Tuning a minibinder against a HIT domain protein

The surface this binder covers, on a HIT domain-containing protein from Actinomycetota, is a largely hydrophobic helical face beside an exposed beta-strand edge. The 77-residue minibinder lays its first helix on that face and pairs its first strand with the edge. All structures and outcomes here are computed, and none is confirmed by experiment.

Target sequence: MYDDADCVLCRVIEDGTYVVWRDDLVAVILNAFPYTSGHVMVLPVRHVGEVEEIAHDEVAPLWAAVAKAVVAIKAGYSPDGLNMGANIGRVAGAGIPGHFHVHVLPRWGADTNFMTSVAEARVLPEALPSSLERLRKAWPA

Starting binder: QTEIERLIEIFIFIPEKALEEGSVKIWVTINKDHYDVYLMKPDEEDDTWEVRYMRLDKNGKILKSYEFEIPKDEEEQ

Here is the predicted structure of the unmutated complex.
């Protein structure tokens, strides 16, 4: 049994400070420890940890939000490409396995090592509040 | 928005594919003219990830696909 009162992602969503966009079902938030500027996480508002526990009515909104995050990052950062993905549970190396989330982040560089692509993401020196404003401004309707 | 429609179509398909194969890591690299998709699950008998790789064109057609194994390393995401 997990306790959502201790979940940092639930607190970030409730706090709202670094929420790029949300509706009643899905939230898009900045990663507080980004590999690069523009690194967001897309997640259900509901505290669920496993992909098969995601409700039927959450699936399409979740992936639509991922797609919108891709558009916003392209518009805001003009990257060479993007990486996106999810690590499901502690076995997959998820930092917060009790709350499912999808990473979306820009990528720069011509050569992509698909084994380490997230770890080799370019670091841009941008403060979180500046990233927030940029992504909110670029967010598609 | 054609790109958003393509991405939604691919991303709806990825969770279904991951559940079918028992994958616990789902990663996509979005490139200019293609997508690289990585579906990975732990090999319970070895200290490796079993990886199914697919390269898709922008319409979602599989251009190539193969499987391989890589050593496990813990990487925080």
């Amino acid at each position: 049994m997990y306790d959502d009162a201790d979940c940092v992602l639930c607190r970030v969503i409730e706090d709202g400070t670094y929420v790029v966009w949300r509706d009643d079902l899905v939230a898009v938030i900045l990663n507080a420890f980004p590999y690069t500027s523009g690194h967001v996480m897309v997640l259900p508002v509901r505290h669920v940890g496993e992909v098969e526990e995601i409700a039927h009515d959450e699936v399409a909104p979740l992936w639509a939000a991922v797609a919108k995050a891709v558009v916003a990052i392209k518009a805001g950062y003009s990257p060479d490409g993007l990486n996106m993905g999810a690590n499901i549970g502690r076995v997959a190396g998820a930092g917060i396995p009790g709350h499912f989330h999808v990473h979306v982040l820009p990528r720069w560089g011509a050569d992509t090592n698909f084994m380490t692509s997230v770890a080799e993401a370019r670091v841009l020196p941008e403060a979180l509040p500046s990233s927030l404003e940029r992504l909110r401004k670029a967010w598609p309707a | 928005q054609t790109e958003i429609e393509r991405l939604i179509e691919i991303f709806i398909f990825i969770p279904e594919k991951a559940l079918e194969e028992g994958s616990v890591k789902i990663w996509v690299t979005i490139n200019k003219d293609h997508y690289d998709v990585y579906l990975m699950k732990p090999d319970e008998e070895d200290d490796t990830w079993e990886v199914r790789y697919m390269r898709l064109d922008k319409n979602g057609k599989i251009l190539k696909s193969y499987e391989f194994e890589i050593p496990k390393d813990e990487e925080e995401q």

At the start, binder Leu7, Ile8, Phe11 and Pro15 cover the target helix from Trp63 to Val70. Binder Val24, Ile26, Val28 and Ile30 make backbone hydrogen bonds to target Ile88, Ala86, Met84 and Leu82. Each trial tests one binder mutation against the current lead, the best design so far.

Let's talk about T29D. It is predicted to help binding and becomes the current lead. On the first strand, Thr29 hydrogen bonds to target Asn83. Asp29 keeps that bond and adds one to the backbone of target Phe114, which may outweigh the contacts binder Trp27 loses with target Met84 and Asn87.

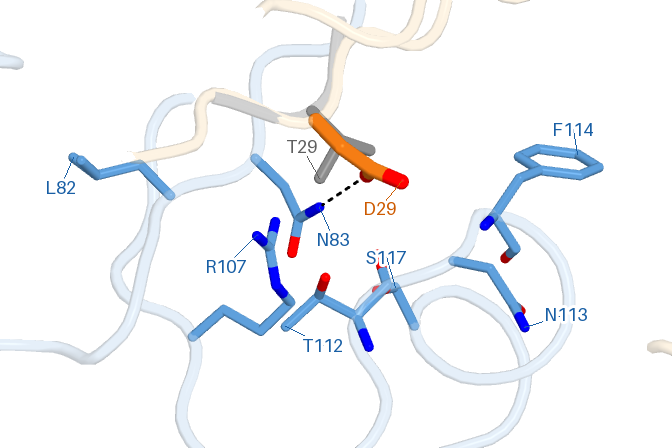
T29D, with the old side chain in gray, the new in orange, and target residues including Asn83 and Phe114 in blue. Only one of the repeated predictions is pictured each time, with dashes for its possible hydrogen bonds; the discussion ignores those that don't recur across predictions.

The I8Q form of the binder is predicted to grip the target much more tightly, and it is carried forward. On the first helix, Ile8 touches only target Ala64. Gln8 also reaches target Trp63 and hydrogen bonds to the backbone of Ala60, suggesting that this site suits a slim stem with a polar tip.

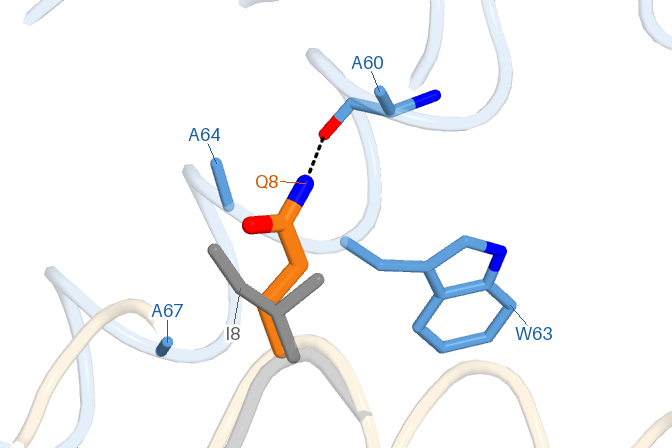
I8Q beside target Ala60, Trp63 and Ala64.

Computed against the current lead, S23G is strongly negative for binding. Loop residue Ser23 only grazes target Ile88, and glycine merely skims Ile88 through Val91. Next door, binder Val24 loses its backbone bond to target Gly89. Glycine's flexibility may loosen the entry to the strand.

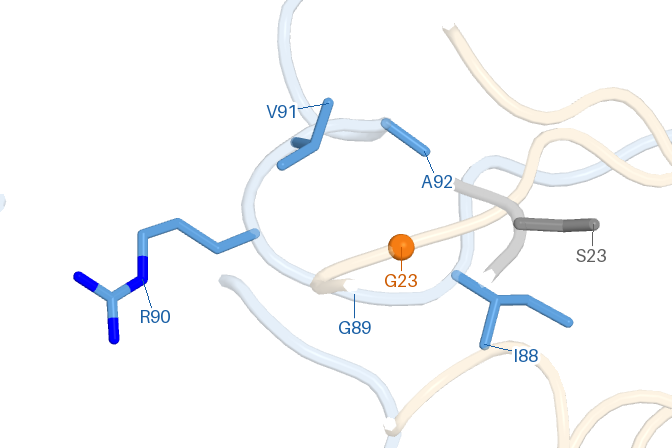
S23G near target Ile88 through Ala92, with the old binder laid onto the new pose.

Taken alone, the E3Q variant is expected to bind far less tightly than the current lead. Near the start of the helix, Glu3 rests against target Val71 and forms a salt bridge with Lys74. Gln3 holds no lasting contact. Since the two side chains are similar in size, the charge is probably what matters.

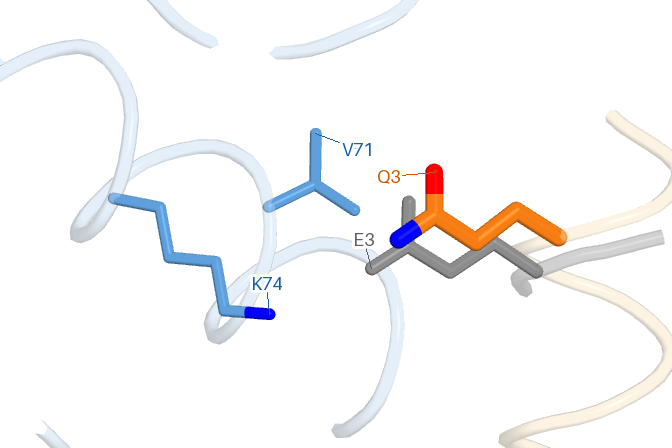
E3Q beside target Val71 and Lys74.

Let's talk about F11M. It hurts predicted binding. From the middle of the helix, Phe11 touches target Trp63, Val66, Ala67, Val70 and Met84, bridging the target's helix and strand. Methionine keeps only Trp63 and Val66, so a flexible hydrophobic chain seems a poor substitute for the broad ring.

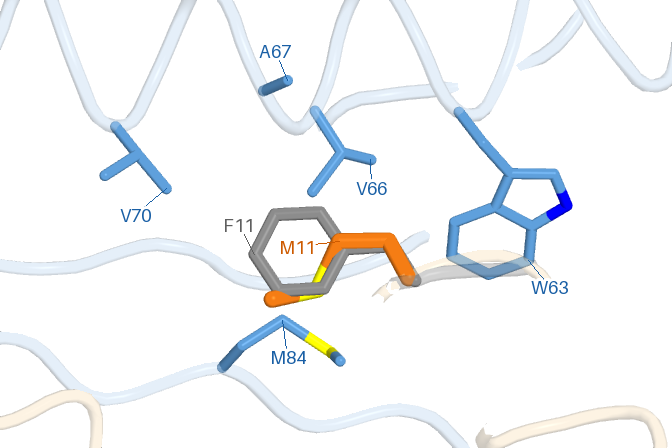
F11M among target Trp63, Val66, Ala67, Val70 and Met84.

The L7G form is predicted to grip much less tightly. Leu7 lies against target Ala67 and Val70, but the glycine variant cannot be placed reliably, so its contacts are unknown. Losing a hydrophobic side chain and destabilizing the helix are both plausible causes.

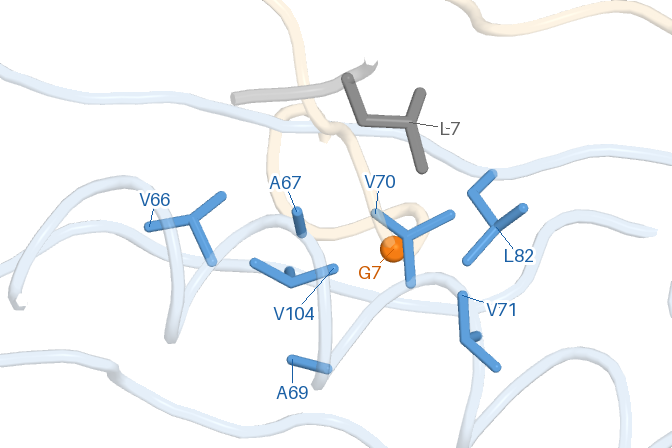
L7G laid onto the earlier design's pose, near target Ala67 and Val70.

Computed against the current lead, I4A is negative for binding. Ile4 reaches from the helix to target Lys68 and Pro140, whereas alanine touches Ala67 instead. Alanine suits a helix, so its shorter reach is the likelier problem.

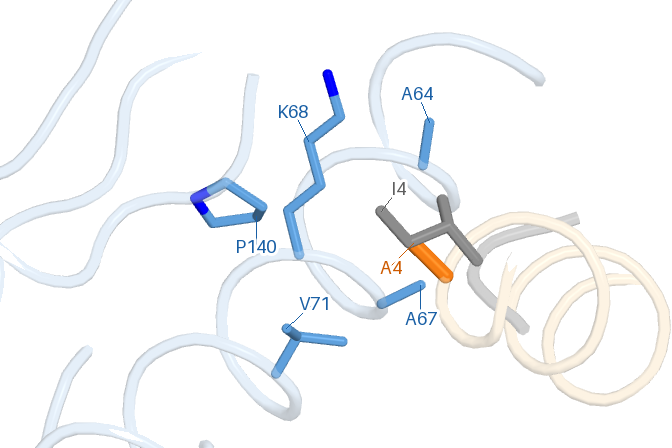
I4A near target Ala67, Lys68 and Pro140.

Taken alone, L19M is expected to bind about as tightly as the current lead, and it is not kept. Leu19, late in the helix, touches target Val51 and Ile88. Methionine retains Val51, while binder Trp49 picks up target Val91. Either hydrophobic chain appears adequate here.

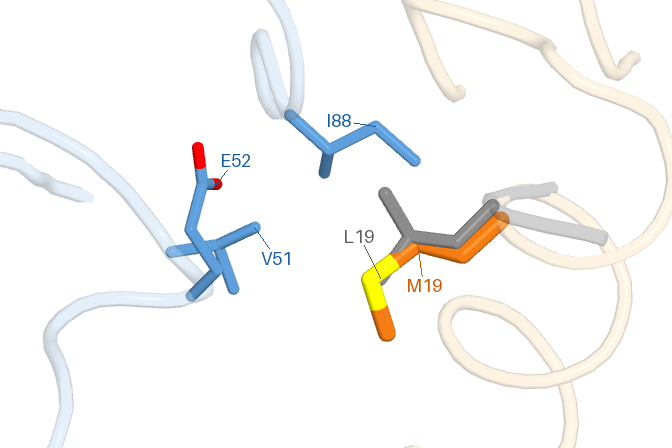
L19M near target Val51, Glu52 and Ile88.

Let's talk about F11L. It is predicted to hurt binding. Leucine keeps the ring's contacts with target Trp63, Val66 and Ala67 but misses Val70 and Met84. Methionine misses those too, which suggests that spanning the whole pocket matters.

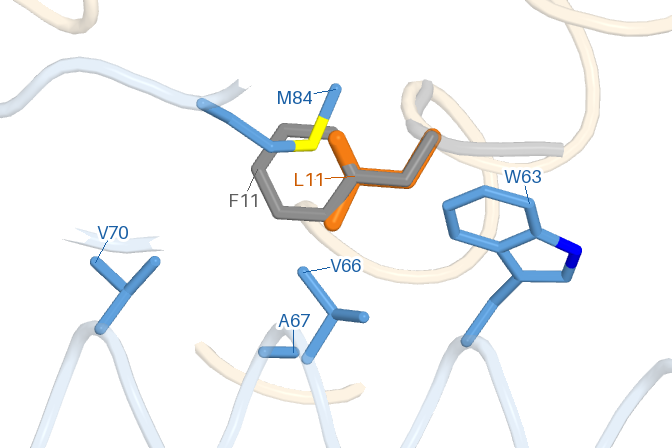
F11L among target Trp63, Val66, Ala67, Val70 and Met84.

The F11S form grips far less tightly in the prediction. Of the ring's target partners, small, polar serine retains only Trp63, probably leaving the pocket underfilled. Binder Gln8 also loses its hold on target Ala60 and Trp63.

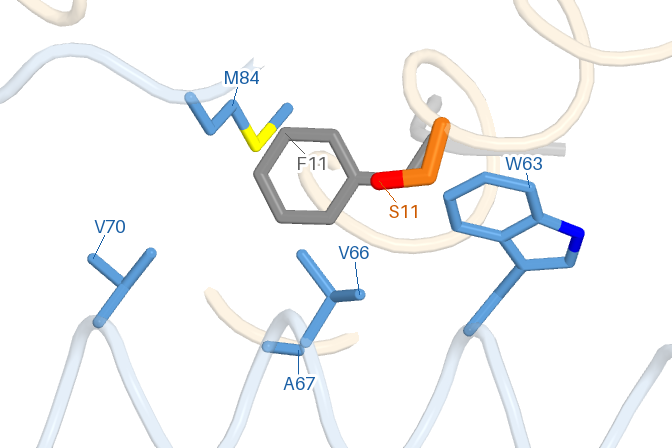
F11S with target Trp63, Val66, Ala67, Val70 and Met84.

Computed against the current lead, Y38V is strongly negative for binding. On the second strand, both tyrosine and valine touch target Phe114, so that contact does not explain the drop. Farther away, binder Leu19 loses target Ile88 and binder Val24 loses target Gly89, hinting at a shift in how the binder sits.

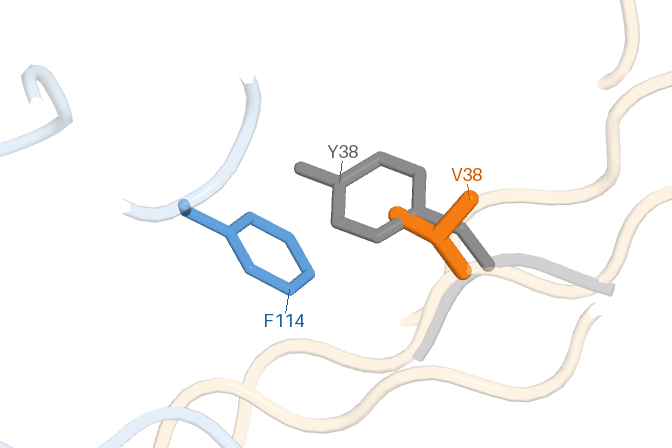
Y38V beside target Phe114.

Taken alone, V24T is expected to bind about as well as the current lead, which stays unchanged. Threonine keeps valine's backbone bond to target Ile88 but loses Gly89. Its similar branched shape probably suits the strand. Losing Gly89 is therefore not always costly, and may not by itself explain the drops at positions 23 and 38.

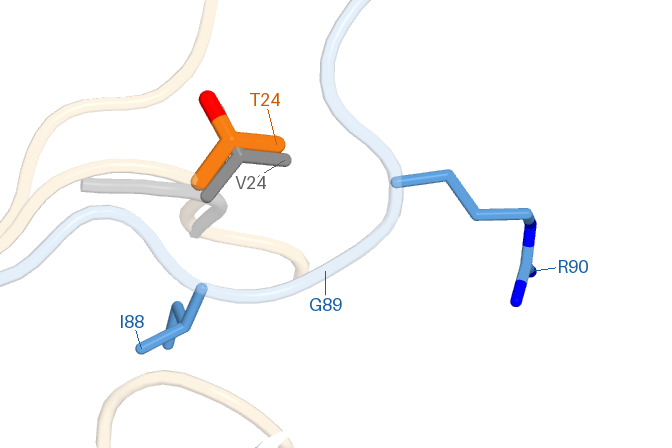
V24T beside target Ile88, Gly89 and Arg90.

Let's talk about Q8F. It hurts predicted binding badly. Phenylalanine touches target Ala60 and Trp63 but gives up glutamine's hydrogen bond and its contact with Ala64. Binder Ile4 and Leu7 lose contacts they had as well, so the bulky ring may be displacing the helix.

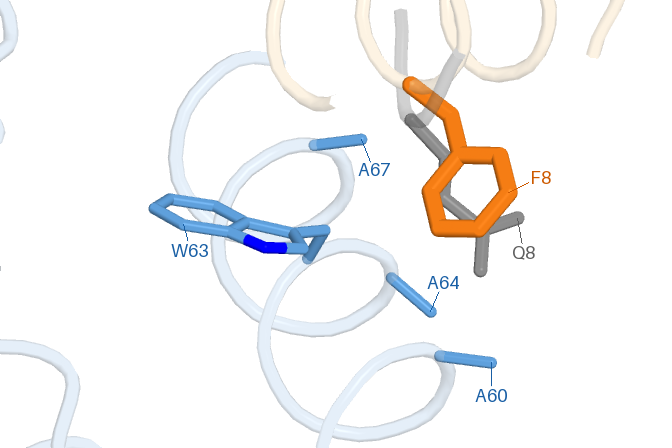
Q8F beside target Ala60, Trp63 and Ala64.

The Y38M form is predicted to grip much less tightly. Methionine keeps target Phe114 and adds Met115, yet binder Leu19 and Val24 suffer the same losses as with valine. Tyrosine may help support the binder's own shape, though the contacts do not establish this.

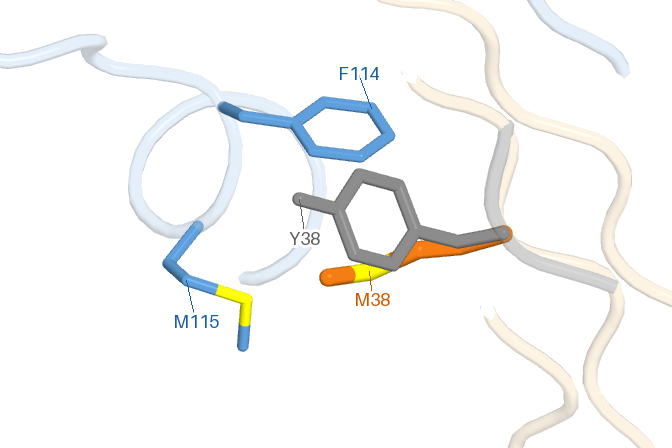
Y38M beside target Phe114 and Met115.

Computed against the current lead, W27Q is strongly negative for binding. From the first strand, Trp27 covers target Asn83, Gly85, Phe114 and Ser117, while glutamine only brushes Asn83 through Gly85. Target Gly85 has no side chain, likely leaving room that a large ring fills well.

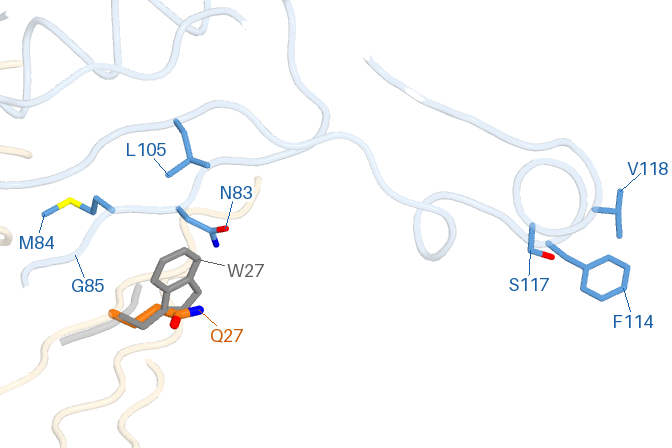
W27Q near target Asn83, Gly85, Phe114 and Ser117.

Taken alone, P15Y is expected to bind more tightly than the current lead, and it takes over that role. Pro15 touches only target Trp63, while tyrosine also reaches Val51 and Val59. Wider hydrophobic coverage is a likely reason, and removing proline from the helix may help. The gain comes even though binder Trp27 and Tyr38 both lose target Phe114, and binder Leu19 loses target Ile88.

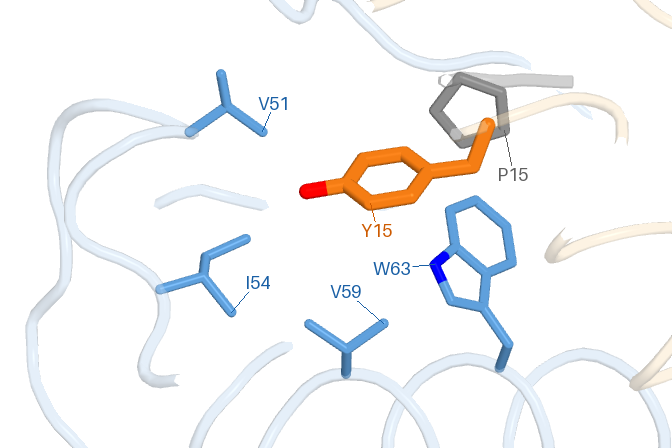
P15Y among target Val51, Ile54, Val59 and Trp63.

Let's talk about F11D. It hurts predicted binding relative to the new lead. Aspartate keeps target Trp63 and Met84 but loses Val66, Ala67 and Val70, and a charge is probably unwelcome in this hydrophobic pocket. The contacts do not clearly explain why the drop is milder than with serine, which is tested on a different lead.

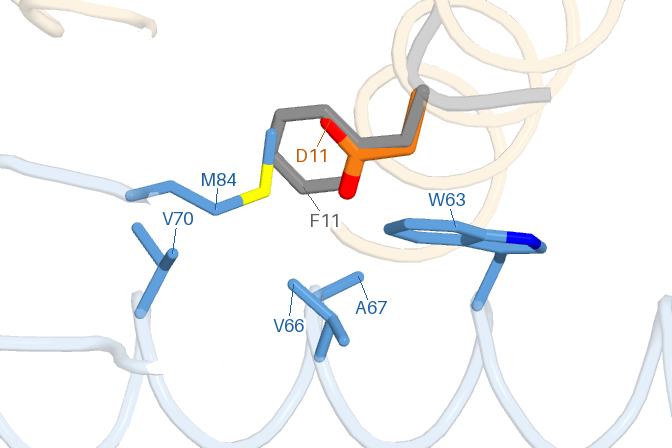
F11D among target Trp63, Val66, Ala67, Val70 and Met84.

The best design overall carries T29D, I8Q and P15Y, and it is predicted to bind far better than the start, with a confidently modelled interface.

Final binder: QTEIERLQEIFIFIYEKALEEGSVKIWVDINKDHYDVYLMKPDEEDDTWEVRYMRLDKNGKILKSYEFEIPKDEEEQ

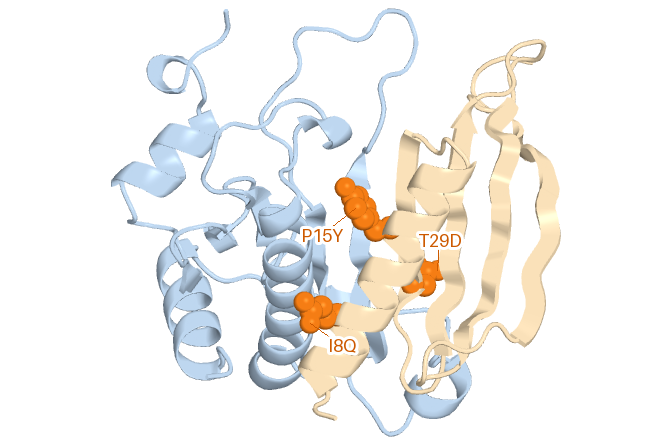
The final complex, with the target in pale blue, the binder in pale orange, and the side chains from I8Q, P15Y and T29D as orange spheres.

For this target, the predictions favor a binder helix with substantial hydrophobic side chains: Ile4, Leu7, Phe11 spanning the pocket from target Trp63 to Met84, and Tyr15 reaching target Val51 and Val59. They also favor well-placed polar groups, with binder Glu3 paired to target Lys74, Gln8 bonded to the backbone of target Ala60, and Asp29 bonded to target Asn83. Along the strand edge, they favor backbone pairing with the large ring of binder Trp27 over target Gly85, and they prefer tyrosine at position 38 for less clear reasons.

Binder positions 19 and 24 tolerate the conservative swaps tried. The changes to avoid, on these predictions, are glycine at 7 or 23, loss of the charge at 3, a short side chain at 4, a bulky ring at 8, and giving up the aromatic rings at 11, 27 or 38.